# Reading a minibinder interface, mutation by mutation

The target, an HTH cro/C1-type domain-containing protein from Streptomyces shenzhenensis: MAEYQADLMRLASAVKARRLELRWSKQRAADEAGVTIVTYRNVEAGRSARETTYAGIDRAFDWAPGTCTAILQGAESPQPAGTVVEGVRYVSPAATSLDAEETIRRVVQDVMIAVLPDATAREISAANETIIETLKRKGVLRAT

The starting binder, a 71-residue miniprotein: NKEVEEVLELMDLQEEIIKTKLPEVVFKYYKSRGASPEFISFKVNMALTIVSEPFKEEVKKFLEKAKEENN

Predicted starting complex, target first:
């Protein structure tokens, strides 16, 4: 069991490091993984979890299926999963602001106009929508 | 305050995602038009600099609002 505690601490460190790399709150990570905040906190505290919890974390973190389990078995680094097709929606206090999306649209548009002076309105709008949709897919803006 | 920290973290996440996507848009636009790597780098850096200031202002606004509510 001493070796299993070291393995659990290694997984906890890797999970925490990835969450911070994604710049997600613990609540956001739990939501993306499809687990409760309590369950997610237990994983970051070096406690064991069910296989379904690890599968959810693998998907949420864009890791290859089985990555959490592999780390528990001695793997030193996560395996990328490739492109994530669909994210879990999450409503946050900032994402529920009526003007949060409009503010972001205006900021992005102003940057694009300044940096791409010859771009058409259609090109600017398409790029803006891509950024907005990415934010919604990542759960940092309220999805419609 | 835990709620305040979560909102600040969310705002950081929004800014970070935008700062990842903006370089991709700028690079694609100018590379297809034959711009040099140096010019593209200049435009990417300009975009990242310009986008940072509005997020600083939004953070300031949020913190001032939070102070007023915690009198």
């Amino acid at each position: 069991m001493a070796e299993y505690q070291a393995d659990l601490m290694r997984l906890a460190s890797a999970v925490k490091a990835r969450r911070l790399e994604l710049r997600w709150s613990k609540q956001r990570a739990a939501d993306e993984a499809g687990v409760t905040i309590v369950t997610y906190r237990n994983v970051e505290a070096g406690r064991s979890a069910r296989e379904t919890t690890y599968a959810g974390i693998d998907r949420a973190f864009d890791w290859a299926p089985g990555t959490c389990t592999a780390i528990l078995q001695g793997a030193e680094s996560p395996q990328p999963a490739g492109t994530v097709v669909e994210g879990v929606r999450y409503v946050s206090p900032a994402a529920t602001s009526l003007d949060a999306e409009e503010t972001i649209r205006r900021v992005v548009q102003d940057v694009m106009i300044a940096v791409l002076p010859d771009a058409t309105a259609r090109e600017i709008s398409a790029a803006n929508e891509t950024i907005i949709e990415t934010l919604k897919r990542k759960g940092v803006l309220r999805a419609t | 305050n835990k709620e305040v920290e979560e909102v600040l973290e969310l705002m950081d996440l929004q800014e970070e995602i935008i700062k990842t996507k903006l370089p991709e848009v700028v690079f694609k636009y100018y590379k297809s038009r034959g711009a040099s790597p140096e010019f593209i780098s200049f435009k990417v850096n300009m975009a990242l600099t310009i986008v940072s200031e509005p997020f600083k202002e939004e953070v300031k606004k949020f913190l001032e609002k939070a102070k007023e509510e915690n009198n």

The site is a largely hydrophobic, mostly helical surface running roughly from target Ser92 to Leu141, and the binder lays two helices across it. Every structure and binding effect here comes from evaluating computer-built interfaces, not from measurement.

Each design mutates the template, the best binder so far. Mutated residues always belong to the binder, and their partners are marked as the target's.

## Design 1: Glu9→Phe, Asp12→Ile, Gln14→Met, Arg33→Gln

Problem: In the first helix, Glu9 and Asp12 have no steady partners. Gln14 touches target Ile104 and Val140 and hydrogen-bonds to the latter's backbone, while Arg33 forms a salt bridge with target Glu123. What comes of trading charge and polarity away?

Solution: Predicted binding is weaker, so the template stays. Phe9 reaches target Arg23 and Met14 keeps the packing, but the hydrogen bond and salt bridge vanish, probably outweighing the added contact.

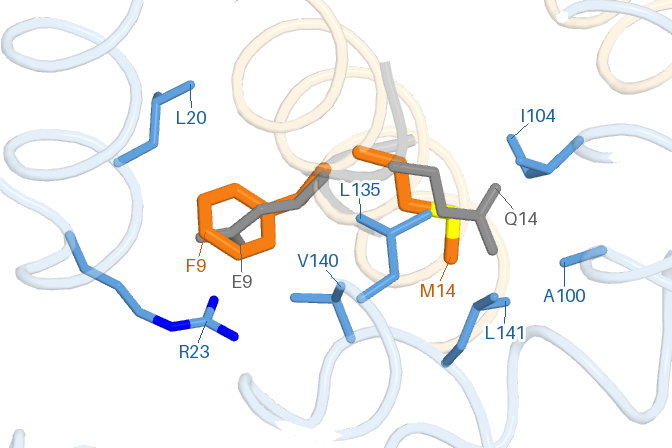
Gln14→Met and Glu9→Phe near target Arg23, Ile104 and Val140, with old side chains gray, new ones orange and target residues blue. Only one of the repeated predictions is pictured each time, with dashes for its possible hydrogen bonds; the discussion ignores those that don't recur across predictions.

## Design 2: Leu10→Ile, Tyr29→His

Problem: Leu10 rests on target Ser92 and Val140. Farther along the first helix, Tyr29 lies against target Leu116 and Ala119, hydrogen-bonding to the alanine's backbone. How do an isomer and a smaller ring fare?

Solution: The predicted loss is large, and both are dropped. No reliable binding arrangement emerges to explain it, though histidine may lack tyrosine's reach.

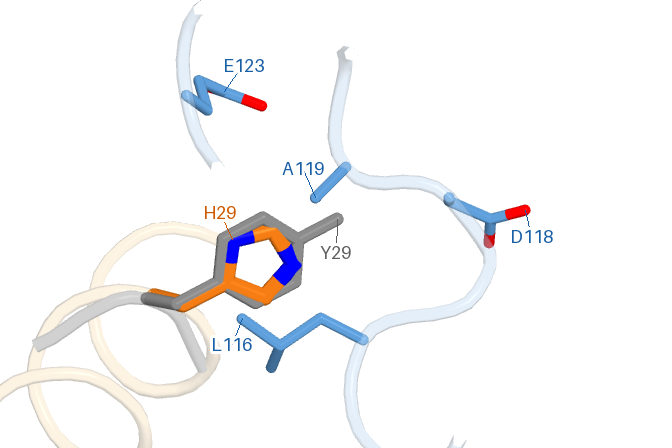
Tyr29→His, overlaid on the template's pose, beside target Leu116, Ala119 and Glu123.

## Design 3: Leu10→Arg, Glu16→Met, Val25→Asp

Problem: Leu10 meets target Ser92 and Val140, Glu16 grazes target Arg23, and Val25 sits on target Ala127. What happens when the charges are redistributed?

Solution: Predicted affinity is far lower, and the template is unchanged. The binder cannot be placed with confidence. Charges at two nonpolar contacts are a plausible cause, since burying them means stripping away water.

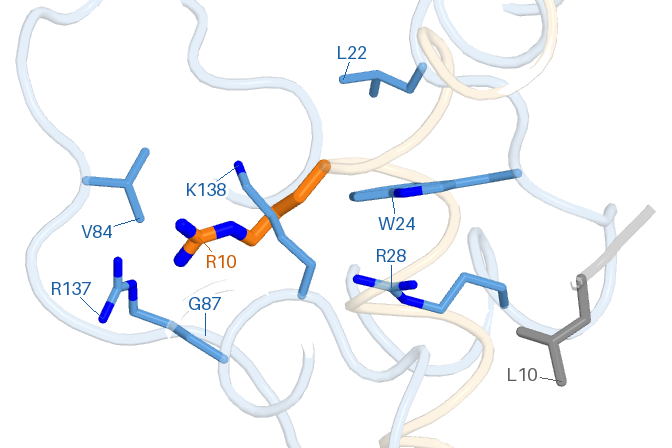
Leu10→Arg, overlaid on the template's pose, with target Trp24, Arg137 and Lys138.

## Design 4: Val7→Thr, Val25→Ile

Problem: Val7 only brushes target Ala94, and Val25 touches target Ala127. What do a hydroxyl at the first and an extra carbon at the second do?

Solution: The modelled interaction gets stronger, making this the new template. Ile25 extends to target Met112 and Ile131 as well as Ala127, while Thr7 stays marginal. Fuller hydrophobic packing is the likely reason, although the mutations are not tested separately.

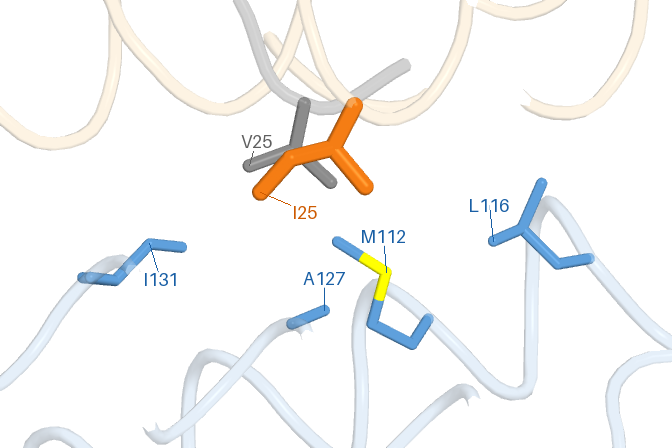
Val25→Ile among target Met112, Ala127 and Ile131.

## Design 5: Lys2→Ser, Leu13→Trp, Phe62→Gly, Glu69→Val

Problem: Lys2 and Glu69 have no lasting target contact. Leu13 touches target Val140, and Phe62, in the second helix, touches target Ala94. What follows from adding one ring and removing another?

Solution: A large predicted loss rules this design out. Trp13 adds target Arg23 and Trp24, but the binder moves and Gly62 touches nothing. Glycine may destabilize its helix, or tryptophan may be too bulky.

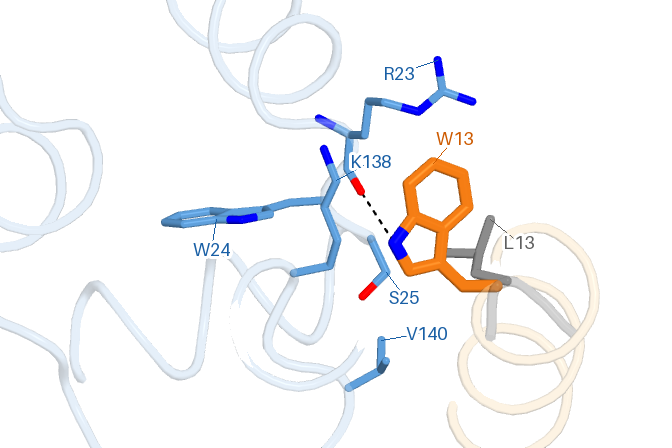
Leu13→Trp with target Arg23, Trp24 and Val140.

## Design 6: Ala47→Met, Lys65→Asn

Problem: In the second helix, Ala47 sits against target Val115, while Lys65 has no steady partner. How does the interface respond to a longer residue at 47?

Solution: Predicted binding is much weaker, and neither mutation is kept. With no dependable complex to inspect, the cause is uncertain. Methionine may crowd a spot where alanine allows a close approach.

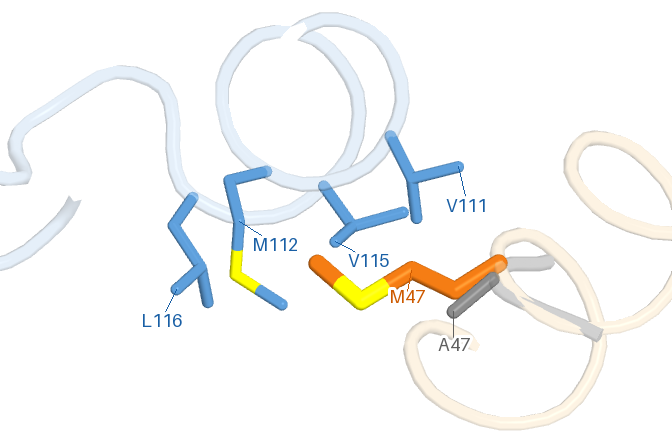
Ala47→Met, overlaid on the template's pose, near target Val111 and Val115.

## Design 7: Glu9→Lys, Gln14→Ile, Ile50→Leu, Lys65→Arg

Problem: Glu9 and Lys65 make no steady contact, and Ile50 covers target Val111. Gln14 now touches target Ile104, Leu135 and Val140, still with its hydrogen bond. What does this set do?

Solution: Predicted affinity is lower, so the template stands. Ile14 keeps the same neighbours without the hydrogen bond, and Leu50 stays on target Val111. The binder also shifts, losing packing at its Ile17, Ile18 and Ile25, which may contribute.

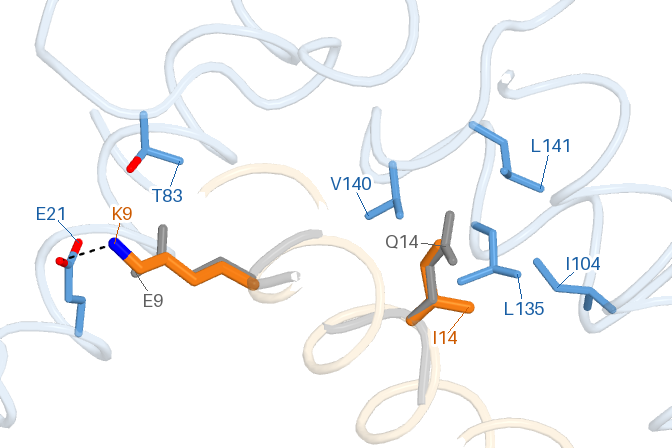
Gln14→Ile and Glu9→Lys, with target Glu21, Ile104, Leu135 and Val140.

## Design 8: Ile17→Val, Ile50→Leu, Pro54→Ala, Lys65→Arg

Problem: Ile17 touches target Leu135, Lys138 and Val140. Ile50 meets target Val111, Pro54 meets target Val107, and Lys65 is free. How do the mutations at 50 and 65 fare in different company?

Solution: The result is a predicted gain, and all four enter the template. Val17 gives up target Val140, Leu50 and Ala54 keep their partners, and Arg65 skims target Asp99. The contacts do not explain the gain. Replacing proline, which lacks a backbone NH, may steady the second helix.

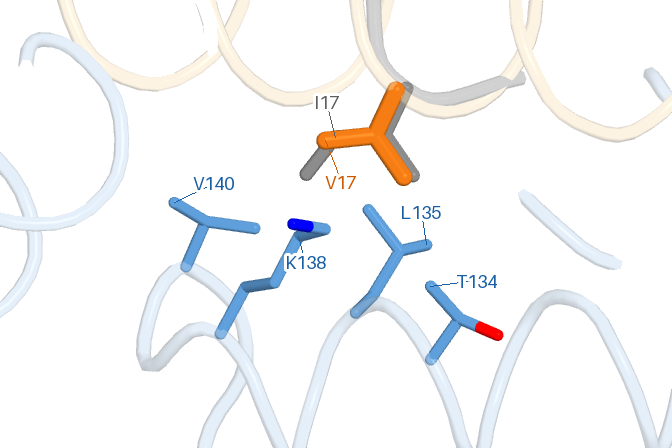
Ile17→Val beside target Leu135, Lys138 and Val140.

## Design 9: Leu10→Arg, Lys21→Tyr

Problem: Leu10 leans on target Val140, and Lys21 on target Thr134. What is the effect of arginine and an aromatic ring here?

Solution: The modelled interaction gets much weaker, and the design is set aside. Tyr21 adds target Leu135 and Lys138, but Arg10 finds no partner, and binder Gln14 loses its hydrogen bond and some packing. Leu10 may help seat this end of the helix.

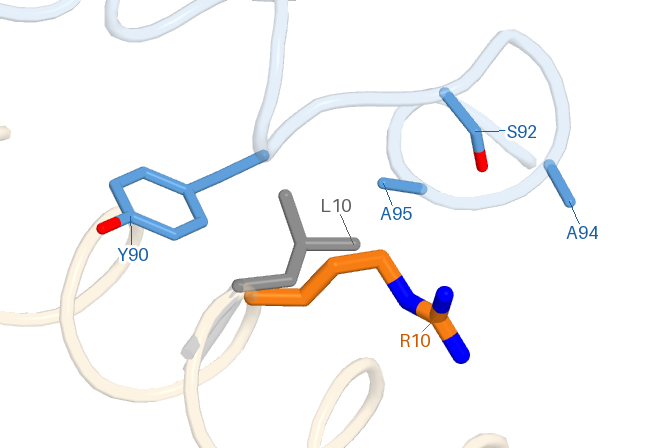
Leu10→Arg near target Tyr90, Ser92 and Ala94.

## Design 10: Leu13→Ala, Glu24→Gln, Tyr30→Leu

Problem: Leu13 touches target Val140, and Glu24 has no steady partner. Tyr30 contacts target Leu116 and hydrogen-bonds to the backbone of target Val115. What comes of trimming two side chains and neutralizing another?

Solution: Predicted binding is stronger, and this becomes the template. Ala13 and Leu30 keep their packing, although the hydrogen bond goes. As the binder resettles, its Val17 reaches target Thr134 and its Lys61 leaves the like-charged target Arg106. A closer fit and less repulsion may both help.

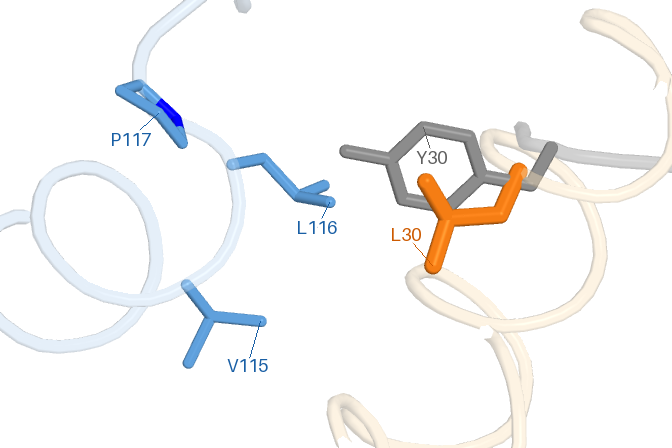
Tyr30→Leu by target Val115, Leu116 and Pro117.

## Design 11: Gln14→Ile, Lys21→Val, Met46→Arg

Problem: Gln14 has its hydrogen bond and its packing against target Ile104, Leu135 and Val140. Lys21 touches target Thr134, and Met46 covers target Ala114 and Val115. What if the polar character moves to the second helix?

Solution: Predicted affinity is about the same, and the template is retained. Ile14 loses target Val140 entirely, but Val21 adds target Ile131 and Arg46 hydrogen-bonds to the backbone of target Ala114. These changes may cancel.

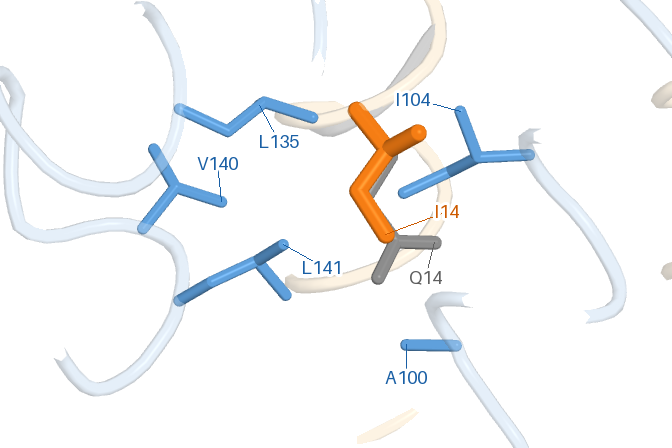
Gln14→Ile with target Ile104, Leu135 and Val140.

## Design 12: Gln14→Ser, Val51→Ala

Problem: Gln14 spans target Ile104, Leu135 and Val140, and Val51 presses on target Val111. How do shorter residues do, with position 14 still polar?

Solution: This design brings a predicted loss and is discarded. Ser14 reaches only target Ile104, Ala51 hardly meets target Val111, and binder Leu10 slips off target Val140. Polarity without length seems insufficient at 14.

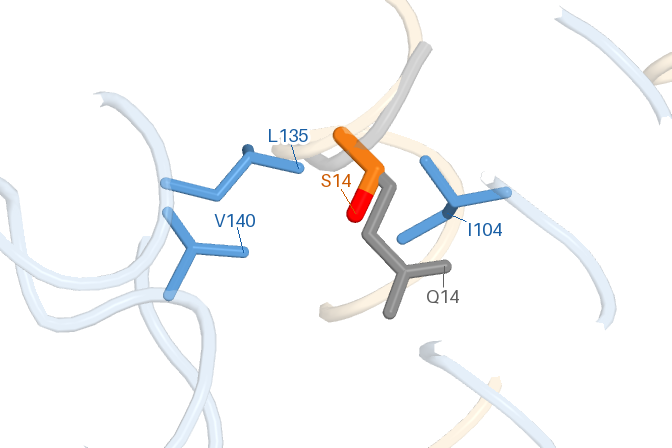
Gln14→Ser facing target Ile104, Leu135 and Val140.

## Design 13: Glu3→Gln, Glu9→Asp, Tyr29→Glu, Leu50→Gln

Problem: Glu3 grazes target Ser92 and Glu9 is free. Tyr29 holds target Leu116 and Ala119, and Leu50 covers target Val111. What does a more polar face do?

Solution: The modelled interaction gets weaker, leaving the template in place. Glu29 loses the hydrogen bond to target Ala119 and lies near target Glu123, where like charges probably repel. Gln50 still touches target Val111, but an amide is likely a poorer match for it.

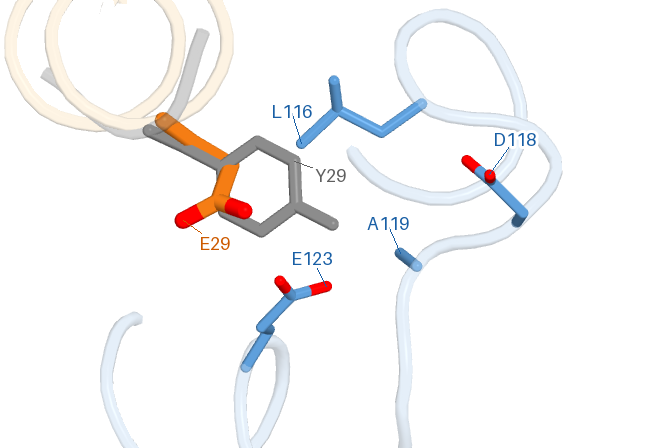
Tyr29→Glu near target Leu116, Ala119 and Glu123.

## Design 14: Gln14→Ile, Met46→Arg, Phe55→Tyr

Problem: Gln14 bonds to the backbone of target Val140, Met46 covers target Ala114 and Val115, and Phe55 brushes target Val107. How does the pair from Design 11 fare with Phe55→Tyr in place of Lys21→Val?

Solution: Predicted binding is weaker, so nothing carries forward. Ile14 again loses target Val140, Arg46 makes no hydrogen bond this time, and Tyr55 has no steady contact. Val21 may have compensated earlier, or tyrosine may carry its own cost.

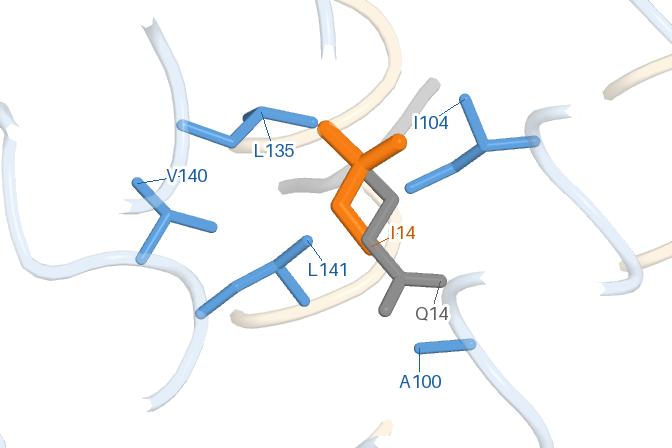
Gln14→Ile amid target Ala100, Ile104, Leu135 and Val140.

## Design 15: Glu3→Arg, Gln14→Val, Ala47→Ser, Glu58→Lys

Problem: Glu3 skims target Ser92, and Ala47 skims target Val111 and Val115. Gln14 grips target Val140, and Glu58 touches target Thr103. What do two charge reversals and two small residues bring?

Solution: Predicted affinity is lower, and the template holds. Ser47 and Lys58 keep the old contacts, while Arg3 has none. Val14 retains target Ile104 and Leu135 but neither reaches nor bonds to Val140, a likely contributor.

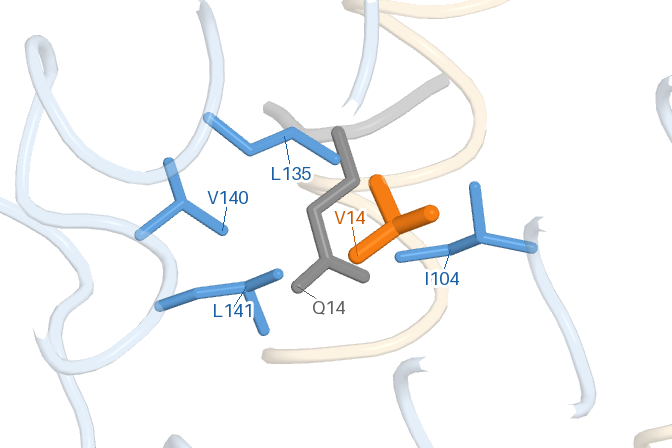
Gln14→Val alongside target Ile104, Leu135 and Val140.

## Design 16: Ala13→Ile, Val26→Met

Problem: Ala13 touches target Val140, and Val26 sits against target Val115 and Leu116. What does more hydrophobic bulk do?

Solution: A predicted loss follows, and both are dropped. Ile13 gains no partner, Met26 keeps only target Leu116, and binder Leu22 comes off target Val111. The larger residues may push the helix out of position.

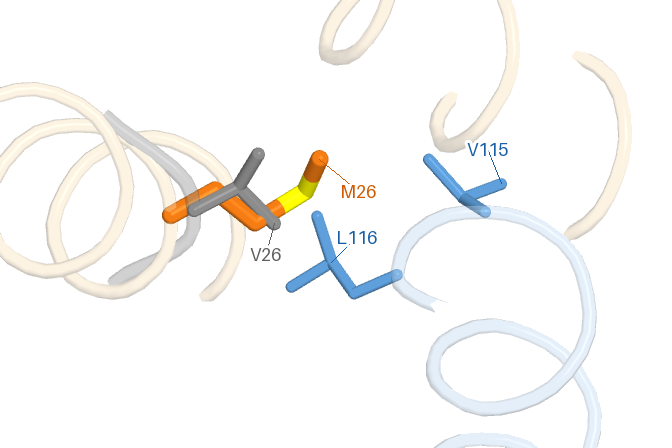
Val26→Met next to target Val115 and Leu116.

## Design 17: Thr7→Val, Leu10→Phe, Lys43→Arg, Ala54→Lys

Problem: Thr7 has no steady partner, and Leu10 touches target Val140. Lys43 lies on target Val115 and hydrogen-bonds to its backbone, while Ala54 meets target Val107. How does this combination fare?

Solution: The modelled interaction gets weaker, and the template is kept. Arg43 preserves lysine's contacts and Lys54 adds a salt bridge to target Asp110, but Val7 and Phe10 touch nothing steadily. Losing Leu10's contact may outweigh the new bridge.

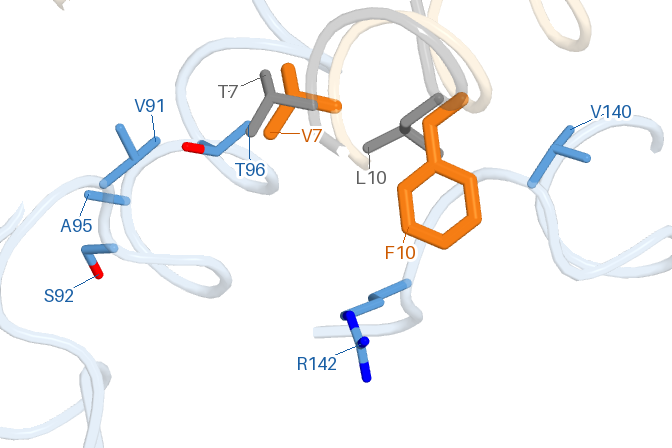
Leu10→Phe and Thr7→Val near target Ser92, Thr96 and Val140.

## What this target wants from a binder

The best binder is Design 10, with far stronger predicted binding than the start and a confidently modelled interface. It carries Val7→Thr, Leu13→Ala, Ile17→Val, Glu24→Gln, Val25→Ile, Tyr30→Leu, Ile50→Leu, Pro54→Ala and Lys65→Arg.

Its sequence: NKEVEETLELMDAQEEVIKTKLPQIVFKYLKSRGASPEFISFKVNMALTLVSEAFKEEVKKFLERAKEENN

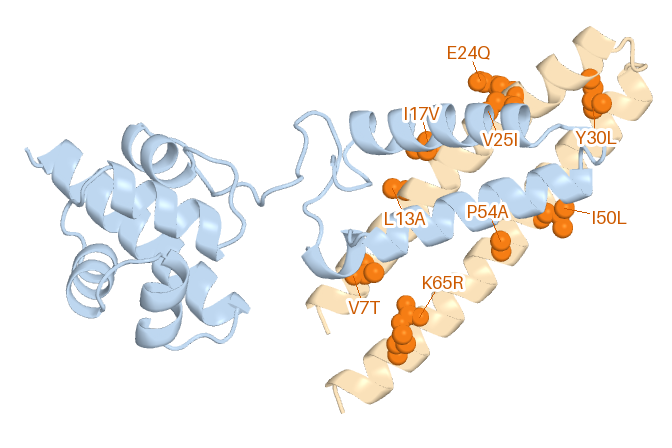
The final complex, with the target pale blue, the binder pale orange and side chains that differ from the start as orange spheres.

The predictions favor a snug aliphatic face, though mutations came in groups and individual roles are inferred. In the binder's first helix, Leu10 and a small Ala13 meet target Val140, Val17 meets target Leu135, Leu22 and Ile25 cover target Ile131, and Val26 and Leu30 flank target Leu116. In the second, Met46 covers target Val115, Leu50 and Val51 cover target Val111, and Ala54 faces target Val107.

They also favor keeping polar groups that have partners. Binder Gln14, Tyr29 and Lys43 hydrogen-bond to the target backbone at Val140, Ala119 and Val115 respectively, and binder Arg33 pairs with target Glu123. No design replacing Leu10, Gln14 or Tyr29 improves predicted binding.

The changes to avoid, on these predictions, are charge at binder positions 10 and 25, an acid at 29, extra bulk at 13, 26 or 47, and glycine within a helix. A new contact appears to be worth little if it unseats the existing ones.